Interviewer: The target is the ribosomal processing cysteine protease Prp from Eubacteriales: MLTARFKLDRQDRVVSFHLDGHAGTAVKGENIICAAASAIAQTAIGSLQDIARIEPDYQAEDGLIRCQVLYNSEDRDQLIQAASLMGSVRIGCMQLEDSYGSQYITCIDER

The starting antibody Fv, numbered sequentially along each chain, is: VH: EVQLVQSGAEVKKPGDSLKISCKGSGYTFTDHFIGWVRQKPGKGLEWMGIINPHSGRTRYSPSSLGQVSISVDKSISTAYLQWSSLKASDTAMYYCAREIDPEEGGPDSHALAYWGQGTLVTVSS VL: QSVLTQPPSVSAAPGQKVTISCSGSNSNIGLRLVSWYQQLPETAPKLLIYEDNKRPSGIPDRFSGSKSGTSATLGITGLQTGDEADYYCGTDPFGFFEGVFGTGTKVTVL

Here is the predicted structure of the unmutated complex.
């Protein structure tokens, strides 16, 4: 089972996300969901760099993707872009949970 | 043994509210999606919506969106279908059903393998 | 809501074979998993076929499913009087893709 944790600020922007792998193999086909979640997360990291022009604090390796953004730019457009890209990971992972089931991926919001 | 037991038949008038129930047993209730399917008199089956009992999030068919509410109470392993204001056109048999086991179906399979007995709702003046 | 079209009725003698077509489009039958349901008179539906051609435990192999292009087919061999029922094809709900049932086919055993 994949766990997707999202830390939200007081403005409901996603400050960080943490996609944790699972302990052992539980259900056949779960690697499809892991691949989909990885694609969502890596797209957001790449888009932060290439579209928003922000270097996030991230780590990506087998079974783990984490990413954090500081919303400290004075450029309002850049802040909106970053918040939208980080928020899209949360929406994408929730859609995976709603499509496949919580036994494959569970999303958790933290403040 | 997986079982879905629905609440009894209802006779209502237009404008009445109604909440019907579907209690699951013999499995971990929060691990499997529940679907609601209606069948109007003399007609075929029609999807109403699907709910993930773990998250409480629901997807409605276009014809059901804004017309009915699907919910769960995890503490008693029960799913609900609820109207705030019934219409005569809501007269139908309503089934709840649970998706196929993941050992049989793949991760994208939501075939309805376990069905409740149905709840007949009659709305007439 | 999308429509999956089935013949209104089919009939055959005991022991014969019937086939039930389910016509859709690429966006439903072509790209999505197809299920088949049997509804005996005054009972809840029962799953016969999932994932286009697989049988759940307890369903005899005289029931078969197949899919080609934008059409799916249910086959019933060795027709029995207990098979007299309504049969529905359907596509499973998945994310934003809604679930759809076919128009239904009444099977009559002569």
């Amino acid at each position: 089972m994949l766990t997707a944790r999202f830390k939200l600020d007081r403005q409901d922007r996603v400050v960080s996300f943490h996609l944790d792998g699972h302990a052992g193999t539980a259900v056949k086909g779960e690697n499809i969901i892991c691949a989909a979640a990885s694609a969502i997360a890596q797209t957001a990291i790449g888009s932060l760099q290439d579209i928003a022009r922000i270097e996030p604090d991230y780590q990506a390796e087998d079974g783990l993707i984490r990413c954090q953004v500081l919303y400290n730019s004075e450029d309002r457009d850049q802040l909106i872009q970053a918040a939208s890209l980080m928020g899209s990971v949360r929406i994408g992972c929730m859609q995976l949970e709603d499509s496949y089931g919580s036994q494959y991926i569970t999303c958790i919001d933290e403040r | 043994e997986v079982q879905l037991v629905q609440s009894g038949a209802e006779v209502k008038k237009p404008g009445d509210s109604l909440k019907i129930s579907c209690k699951g047993s013999g499995y971990t209730f929060t691990d499997h999606f529940i679907g609601w399917v209606r069948q109007k008199p003399g007609k075929g089956l029609e999807w109403m919506g699907i709910i993930n009992p773990h998250s409480g999030r629901t997807r409605y068919s276009p014809s059901s969106l804004g017309q009915v509410s699907i919910s769960v109470d995890k503490s008693i392993s029960t799913a609900y279908l609820q109207w705030s204001s019934l219409k005569a056109s809501d007269t139908a048999m309503y089934y709840c059903a649970r998706e196929i086991d993941p050992e049989e179906g793949g991760p994208d399979s939501h075939a309805l393998a376990y069905w409740g007995q149905g709840t007949l709702v009659t709305v007439s003046s | 809501q999308s429509v999956l079209t089935q013949p209104p009725s089919v009939s055959a003698a005991p022991g014969q074979k019937v086939t039930i077509s389910c016509s859709g489009s690429n966006s439903n039958i072509g790209l999505r998993l197809v299920s088949w349901y049997q509804q005996l008179p005054e009972t809840a539906p029962k799953l016969l076929i999932y994932e286009d051609n697989k049988r759940p435990s307890g369903i005899p192999d005289r029931f078969s499913g197949s899919k080609s292009g934008t059409s799916a087919t249910l086959g019933i061999t060795g027709l029995q009087t207990g098979d007299e029922a309504d049969y529905y094809c359907g596509t499973d709900p998945f994310g934003f893709f809604e679930g759809v049932f076919g128009t239904g086919t009444k099977v009559t055993v002569l």

Designer: Every structure and outcome here is a model's prediction, with no binding measurements behind it.

Interviewer: The first mutant is VH R57H, in CDR-H2. The arginine rests against target M94 and D98 and forms salt bridges with E97 and D98. Claim: this mutant is predicted to bind better than the starting design. Agree or disagree?

Designer: Disagree; it is predicted to bind worse. Histidine touches and hydrogen-bonds to target D98, but both salt bridges and the M94 contact go. Shorter and mostly neutral, it probably suits this acidic stretch of helix less well. The start remains the incumbent.

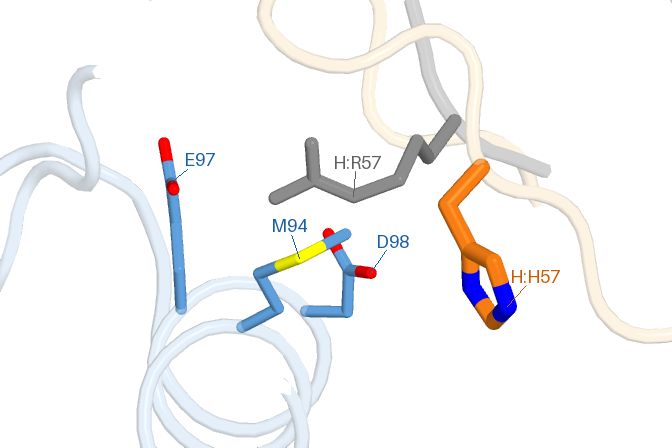
VH R57H near target M94, E97 and D98, with the old side chain gray, the new one orange and the target's residues blue. The close-ups each come from a single predicted structure, whose polar contacts are dashed; the text follows the consensus of the predictions, so the two can differ.

Interviewer: Take VL G95Y, in CDR-L3, where glycine only grazes target S99. Would one anticipate weaker predicted binding than the incumbent's?

Designer: Yes, much weaker binding is predicted. The model cannot place this mutant reliably, so there are no contacts to explain why. Glycine stays.

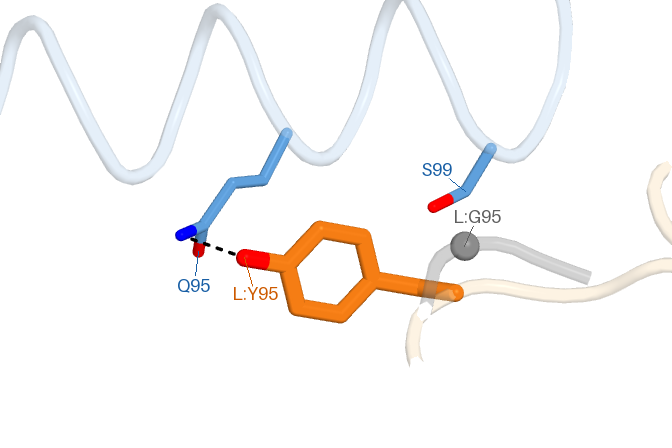
VL G95Y with target Q95 and S99.

Interviewer: Now VH N52R with VL F94Y and F96G. VH N52 hydrogen-bonds to target S102, VL F94 lies against target S99 and Y100, and VL F96 against target Q95. Would this be predicted to mature affinity?

Designer: No, it sharply erodes predicted affinity and is set aside. No dependable complex emerges. Three contacting residues change together, so none can be singled out.

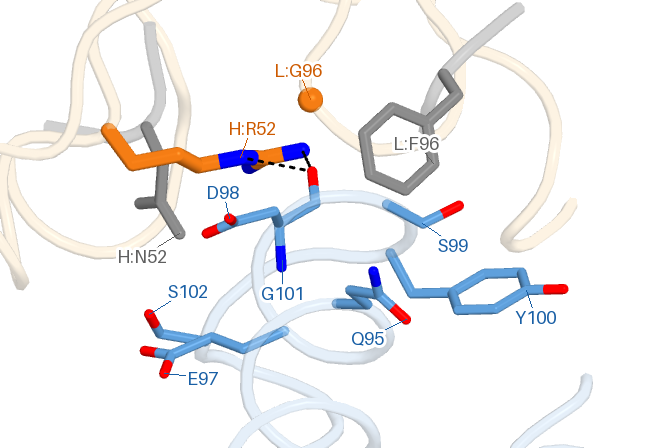
VH N52R and VL F96G with target Q95 and the stretch from E97 to S102.

Interviewer: VH P102L alters a CDR-H3 proline that brushes target V27, Q103 and Y104. Is predicted binding better, worse or the same?

Designer: Better, and this becomes the incumbent. Leucine settles against target Q103 and Y104, although VH P107 loses touch with target G29 and I33. The longer nonpolar side chain probably covers more of the target's loop, and removing proline may also let CDR-H3 adjust.

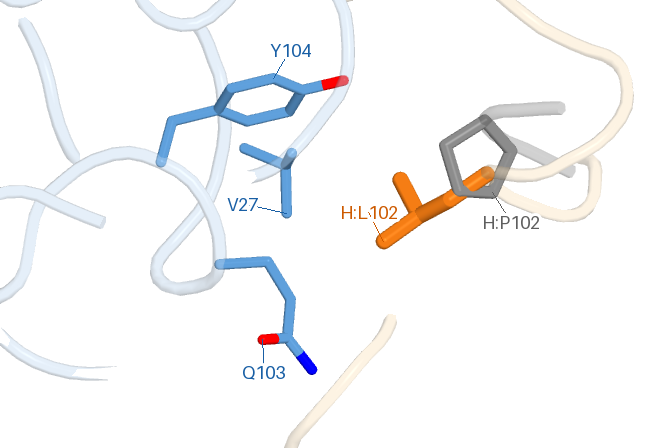
VH P102L with target V27, Q103 and Y104.

Interviewer: Consider VH P107M with VL G95F and F96N. VH P107 sits against target Y100 and Y104, VL G95 skims target S99, and VL F96 leans on target Q95. Is this a predicted upgrade?

Designer: Yes, a predicted upgrade, and all three carry forward. VH M107 keeps both tyrosines and reaches target G29 and I33. VL F95 covers target Q95, L96, S99 and Y100, with a backbone hydrogen bond to S99, while VL N96 hardly meets target Q95. VH N52 and S55 gain hydrogen bonds to target D98, and VH D31 stops resting against target Q103. Broader hydrophobic contact plausibly helps, but the credit is shared.

Since phenylalanine is accommodated at VL 95, size alone seems not to explain the earlier tyrosine result. The hydroxyl or the accompanying changes could make the difference.

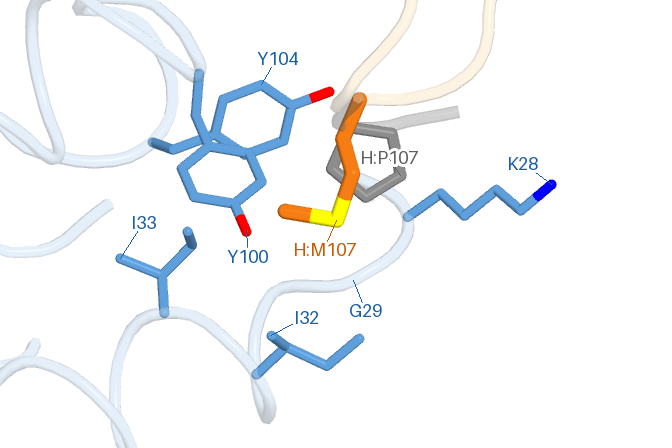
VH P107M with target K28, G29, I32, I33, Y100 and Y104.

Interviewer: Next come VH N52S, R57P and L102E. The asparagine bonds to target D98 and S102, the arginine pairs with E97 and D98, and the leucine now only grazes Q103. Claim: predicted binding beats the incumbent's. Agree or disagree?

Designer: Disagree; it is predicted to be far worse, with no trustworthy placement. Removing a positive charge and adding a negative one may be costly near an acidic patch, though the changes cannot be separated. The incumbent stands.

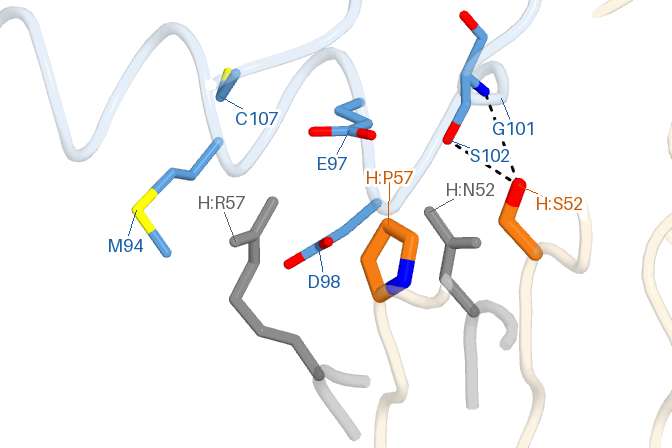
VH R57P and N52S with target M94, E97, D98, G101, S102 and C107.

Interviewer: What about VH F33Y with VL F94W? VH F33, in CDR-H1, lies over target D98, S99 and G101, and VL F94 over target S99 and Y100. Would one anticipate weaker predicted binding?

Designer: Yes, far weaker binding is predicted, and the model settles on no clear pose. Both rings sit at the end of the target helix, where there may be little room for extra atoms. Either change could be responsible, and both phenylalanines stay.

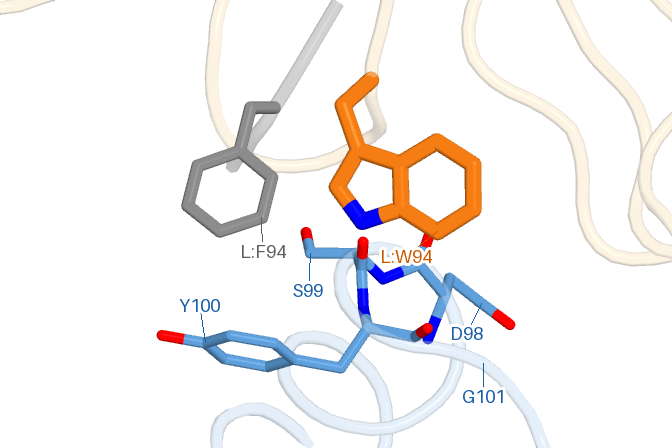
VL F94W, laid onto the earlier design's pose, with target D98, S99, Y100 and G101.

Interviewer: Another mutant pairs VH R57V with VL N96Y. The arginine contacts target M94, E97 and D98, while the asparagine scarcely reaches Q95. Would this count as affinity-maturing in the model?

Designer: No, predicted affinity drops steeply, so neither is kept. The binding position is uncertain. Valine cannot form salt bridges, which fits the histidine result at VH 57, but the tyrosine may contribute too.

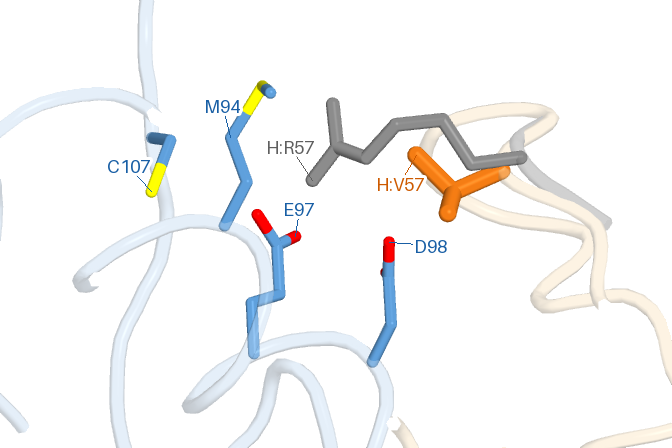
VH R57V, laid onto the earlier design's pose, with target M94, E97, D98 and C107.

Interviewer: Take VH S55H and R57I with VL F94T. The serine hydrogen-bonds to target D98, the arginine pairs with E97 and D98, and the phenylalanine covers S99 and Y100. Is predicted binding better, worse or the same?

Designer: Much worse, without a credible pose, and the incumbent holds. Two partners of target D98 and an aromatic contact are replaced at once, and any of those could matter.

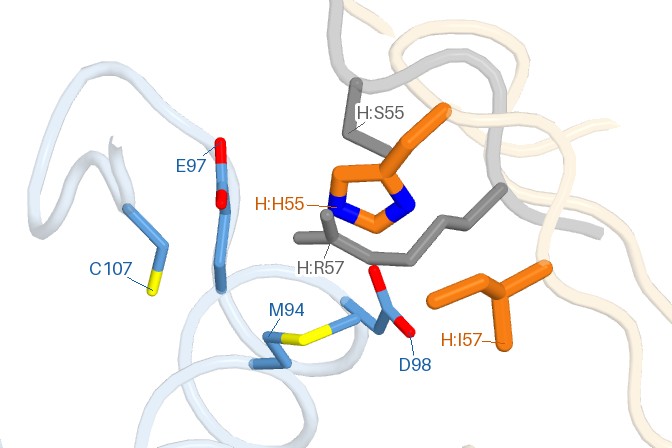
VH R57I and S55H with target M94, E97, D98 and C107.

Interviewer: Now VH T58A in CDR-H2 and VH G105A in CDR-H3. Neither original residue touches the target consistently. Is this a predicted upgrade?

Designer: Yes, a predicted upgrade, and the new incumbent. Neither alanine makes a lasting target contact, so the contacts do not explain it. Replacing glycine might steady CDR-H3, but that is conjecture, and neither change appears alone.

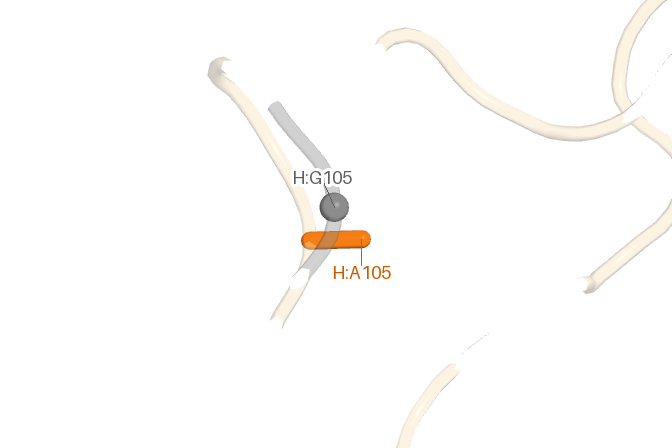
VH G105A, with no target residue close enough to be drawn.

Interviewer: Consider VH F33K with VL N96H. The phenylalanine covers target D98, S99 and G101, and the asparagine brushes Q95. Claim: this is a better predicted binder than the incumbent. Agree or disagree?

Designer: Disagree; predicted binding is far worse, and both are dropped. VH K33 hydrogen-bonds to the backbone of target D98 and S99, and VL H96 still only brushes target Q95. Meanwhile, VH N52, S55 and R59 all lose hydrogen bonds to target D98. The ring may help hold that network in place, though the VL change is a confounder.

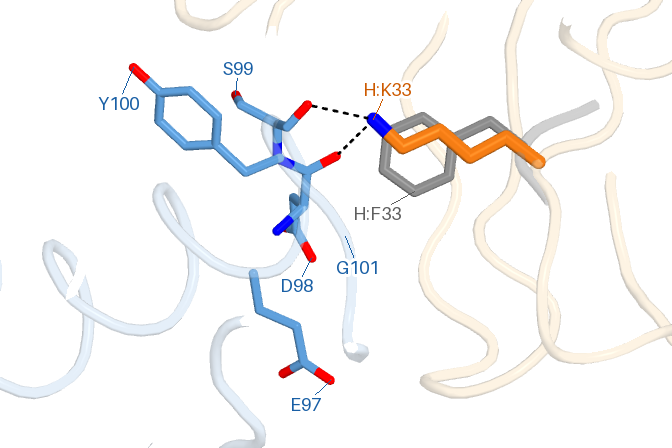
VH F33K with target E97, D98, S99, Y100 and G101.

Interviewer: VH N52H comes on its own, replacing the asparagine that links target D98 and S102. Would one anticipate weaker predicted binding?

Designer: Yes, much weaker binding is predicted, with no reliable pose, so asparagine stays. Its small amide probably offers a hydrogen-bond geometry that histidine cannot match. The mutants carrying serine or arginine here are consistent with a need for that exact fit.

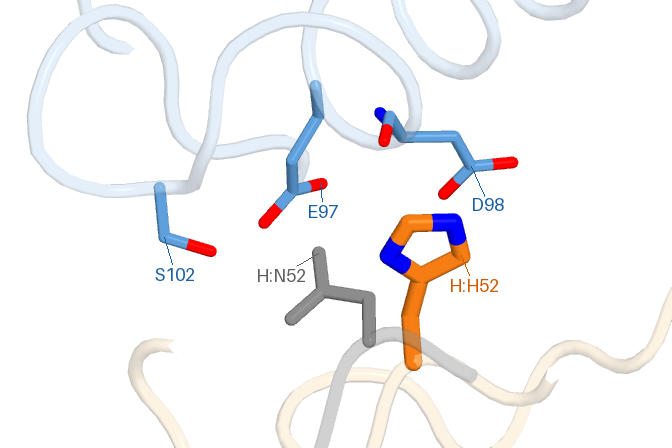
VH N52H with target E97, D98 and S102.

Interviewer: What of VH S55R with VH L102A? The serine bonds to target D98, and the leucine lightly touches Q103. Would this be predicted to mature affinity?

Designer: No, it badly erodes predicted affinity and is not adopted. VH R55 gains a salt bridge with target E97 and a hydrogen bond to the backbone of target C107. However, neither it nor VH N52 bonds to target D98 now, and VH A102 has no steady contact. The new charge pair apparently cannot offset the combined losses.

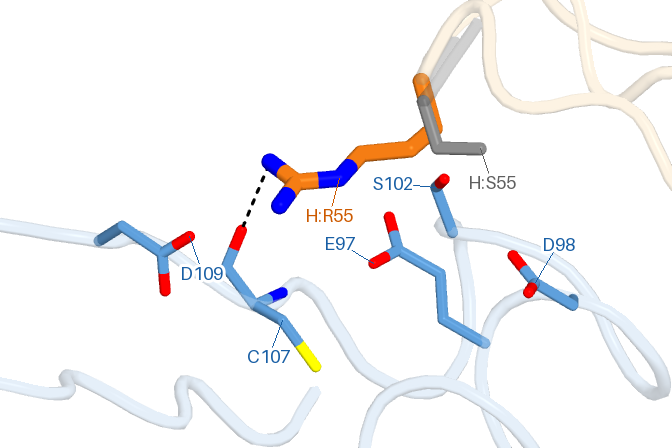
VH S55R with target E97, D98, S102, C107 and D109.

Interviewer: Take VH F33L, R59K and D108V. The phenylalanine covers target D98, S99 and G101, the arginine bonds to the D98 backbone, and the aspartate grazes Y100. Is predicted binding better, worse or the same?

Designer: Far worse, leaving the incumbent in place. VH L33 hardly reaches target D98, VH K59 has no steady contact, and VH V108 still just grazes target Y100. VH H54 gains a hydrogen bond to target E97. Even conservative changes seem to loosen the hold around target D98.

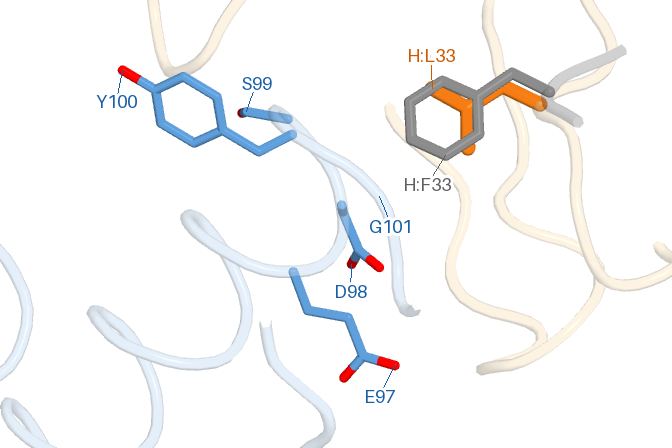
VH F33L with target E97, D98, S99, Y100 and G101.

Interviewer: And VH F33L with VH R59V, replacing that same ring over target D98, S99 and G101 and the arginine bonded to the D98 backbone? Is it a predicted upgrade?

Designer: No, a large predicted downgrade, so it is discarded. Both new residues only skim target D98, and VH N52 trades its bond to D98 for one to the target E97 backbone. Lost ring coverage is a plausible cause, but both leucine mutants also lack VH R59.

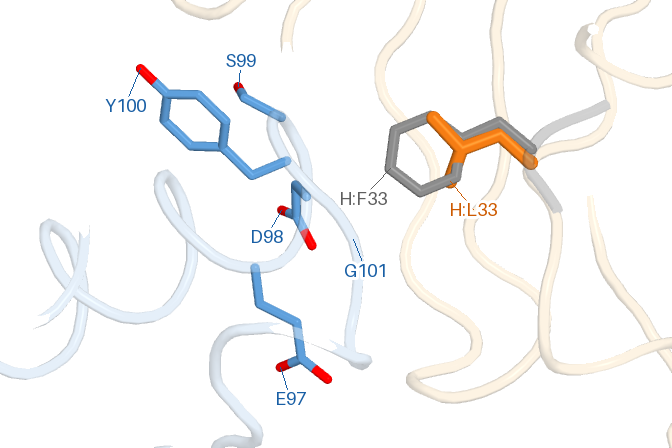
VH F33L alongside the target stretch from E97 to G101.

Interviewer: Which design is best overall?

Designer: The one carrying VH T58A, P102L, G105A and P107M with VL G95F and F96N. It is predicted to bind far better than the start, with a confidently modelled interface.

Its sequence is: VH: EVQLVQSGAEVKKPGDSLKISCKGSGYTFTDHFIGWVRQKPGKGLEWMGIINPHSGRARYSPSSLGQVSISVDKSISTAYLQWSSLKASDTAMYYCAREIDLEEAGMDSHALAYWGQGTLVTVSS VL: QSVLTQPPSVSAAPGQKVTISCSGSNSNIGLRLVSWYQQLPETAPKLLIYEDNKRPSGIPDRFSGSKSGTSATLGITGLQTGDEADYYCGTDPFFNFEGVFGTGTKVTVL

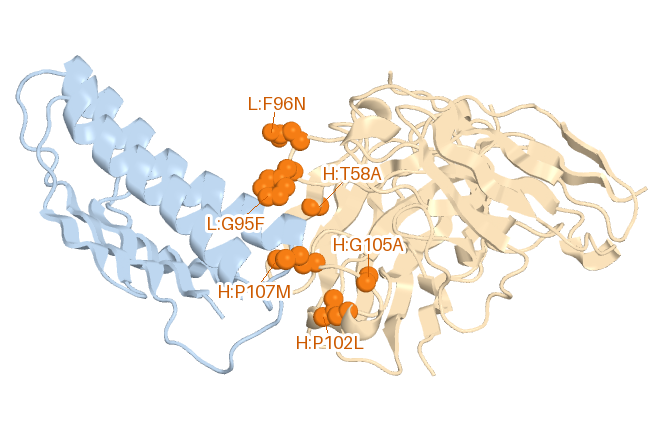
The whole final complex, with the target pale blue, the binder pale orange and side chains that differ from the start as orange spheres.

Interviewer: What does this target want from a binder?

Designer: The predictions favor a precise polar network around target E97, D98 and S102. That means arginine at VH 57 for salt bridges, asparagine at VH 52 bridging target D98 and S102, and hydrogen bonds from VH H54, S55 and R59, with VH H110 bonding to the target S99 backbone.

Beside it, they favor nonpolar coverage: phenylalanines at VH 33, VL 94 and VL 95 around the helix end, and methionine at VH 107 reaching target G29, I33, Y100 and Y104. Leucine is preferred to proline at VH 102, though its final contact is light.

They disfavor histidine at VH 52 or 57, tyrosine at VL 95 in the starting background, and combinations that replace the VH 33 or VL 94 ring or give up bonds to target D98, even for new contacts nearby.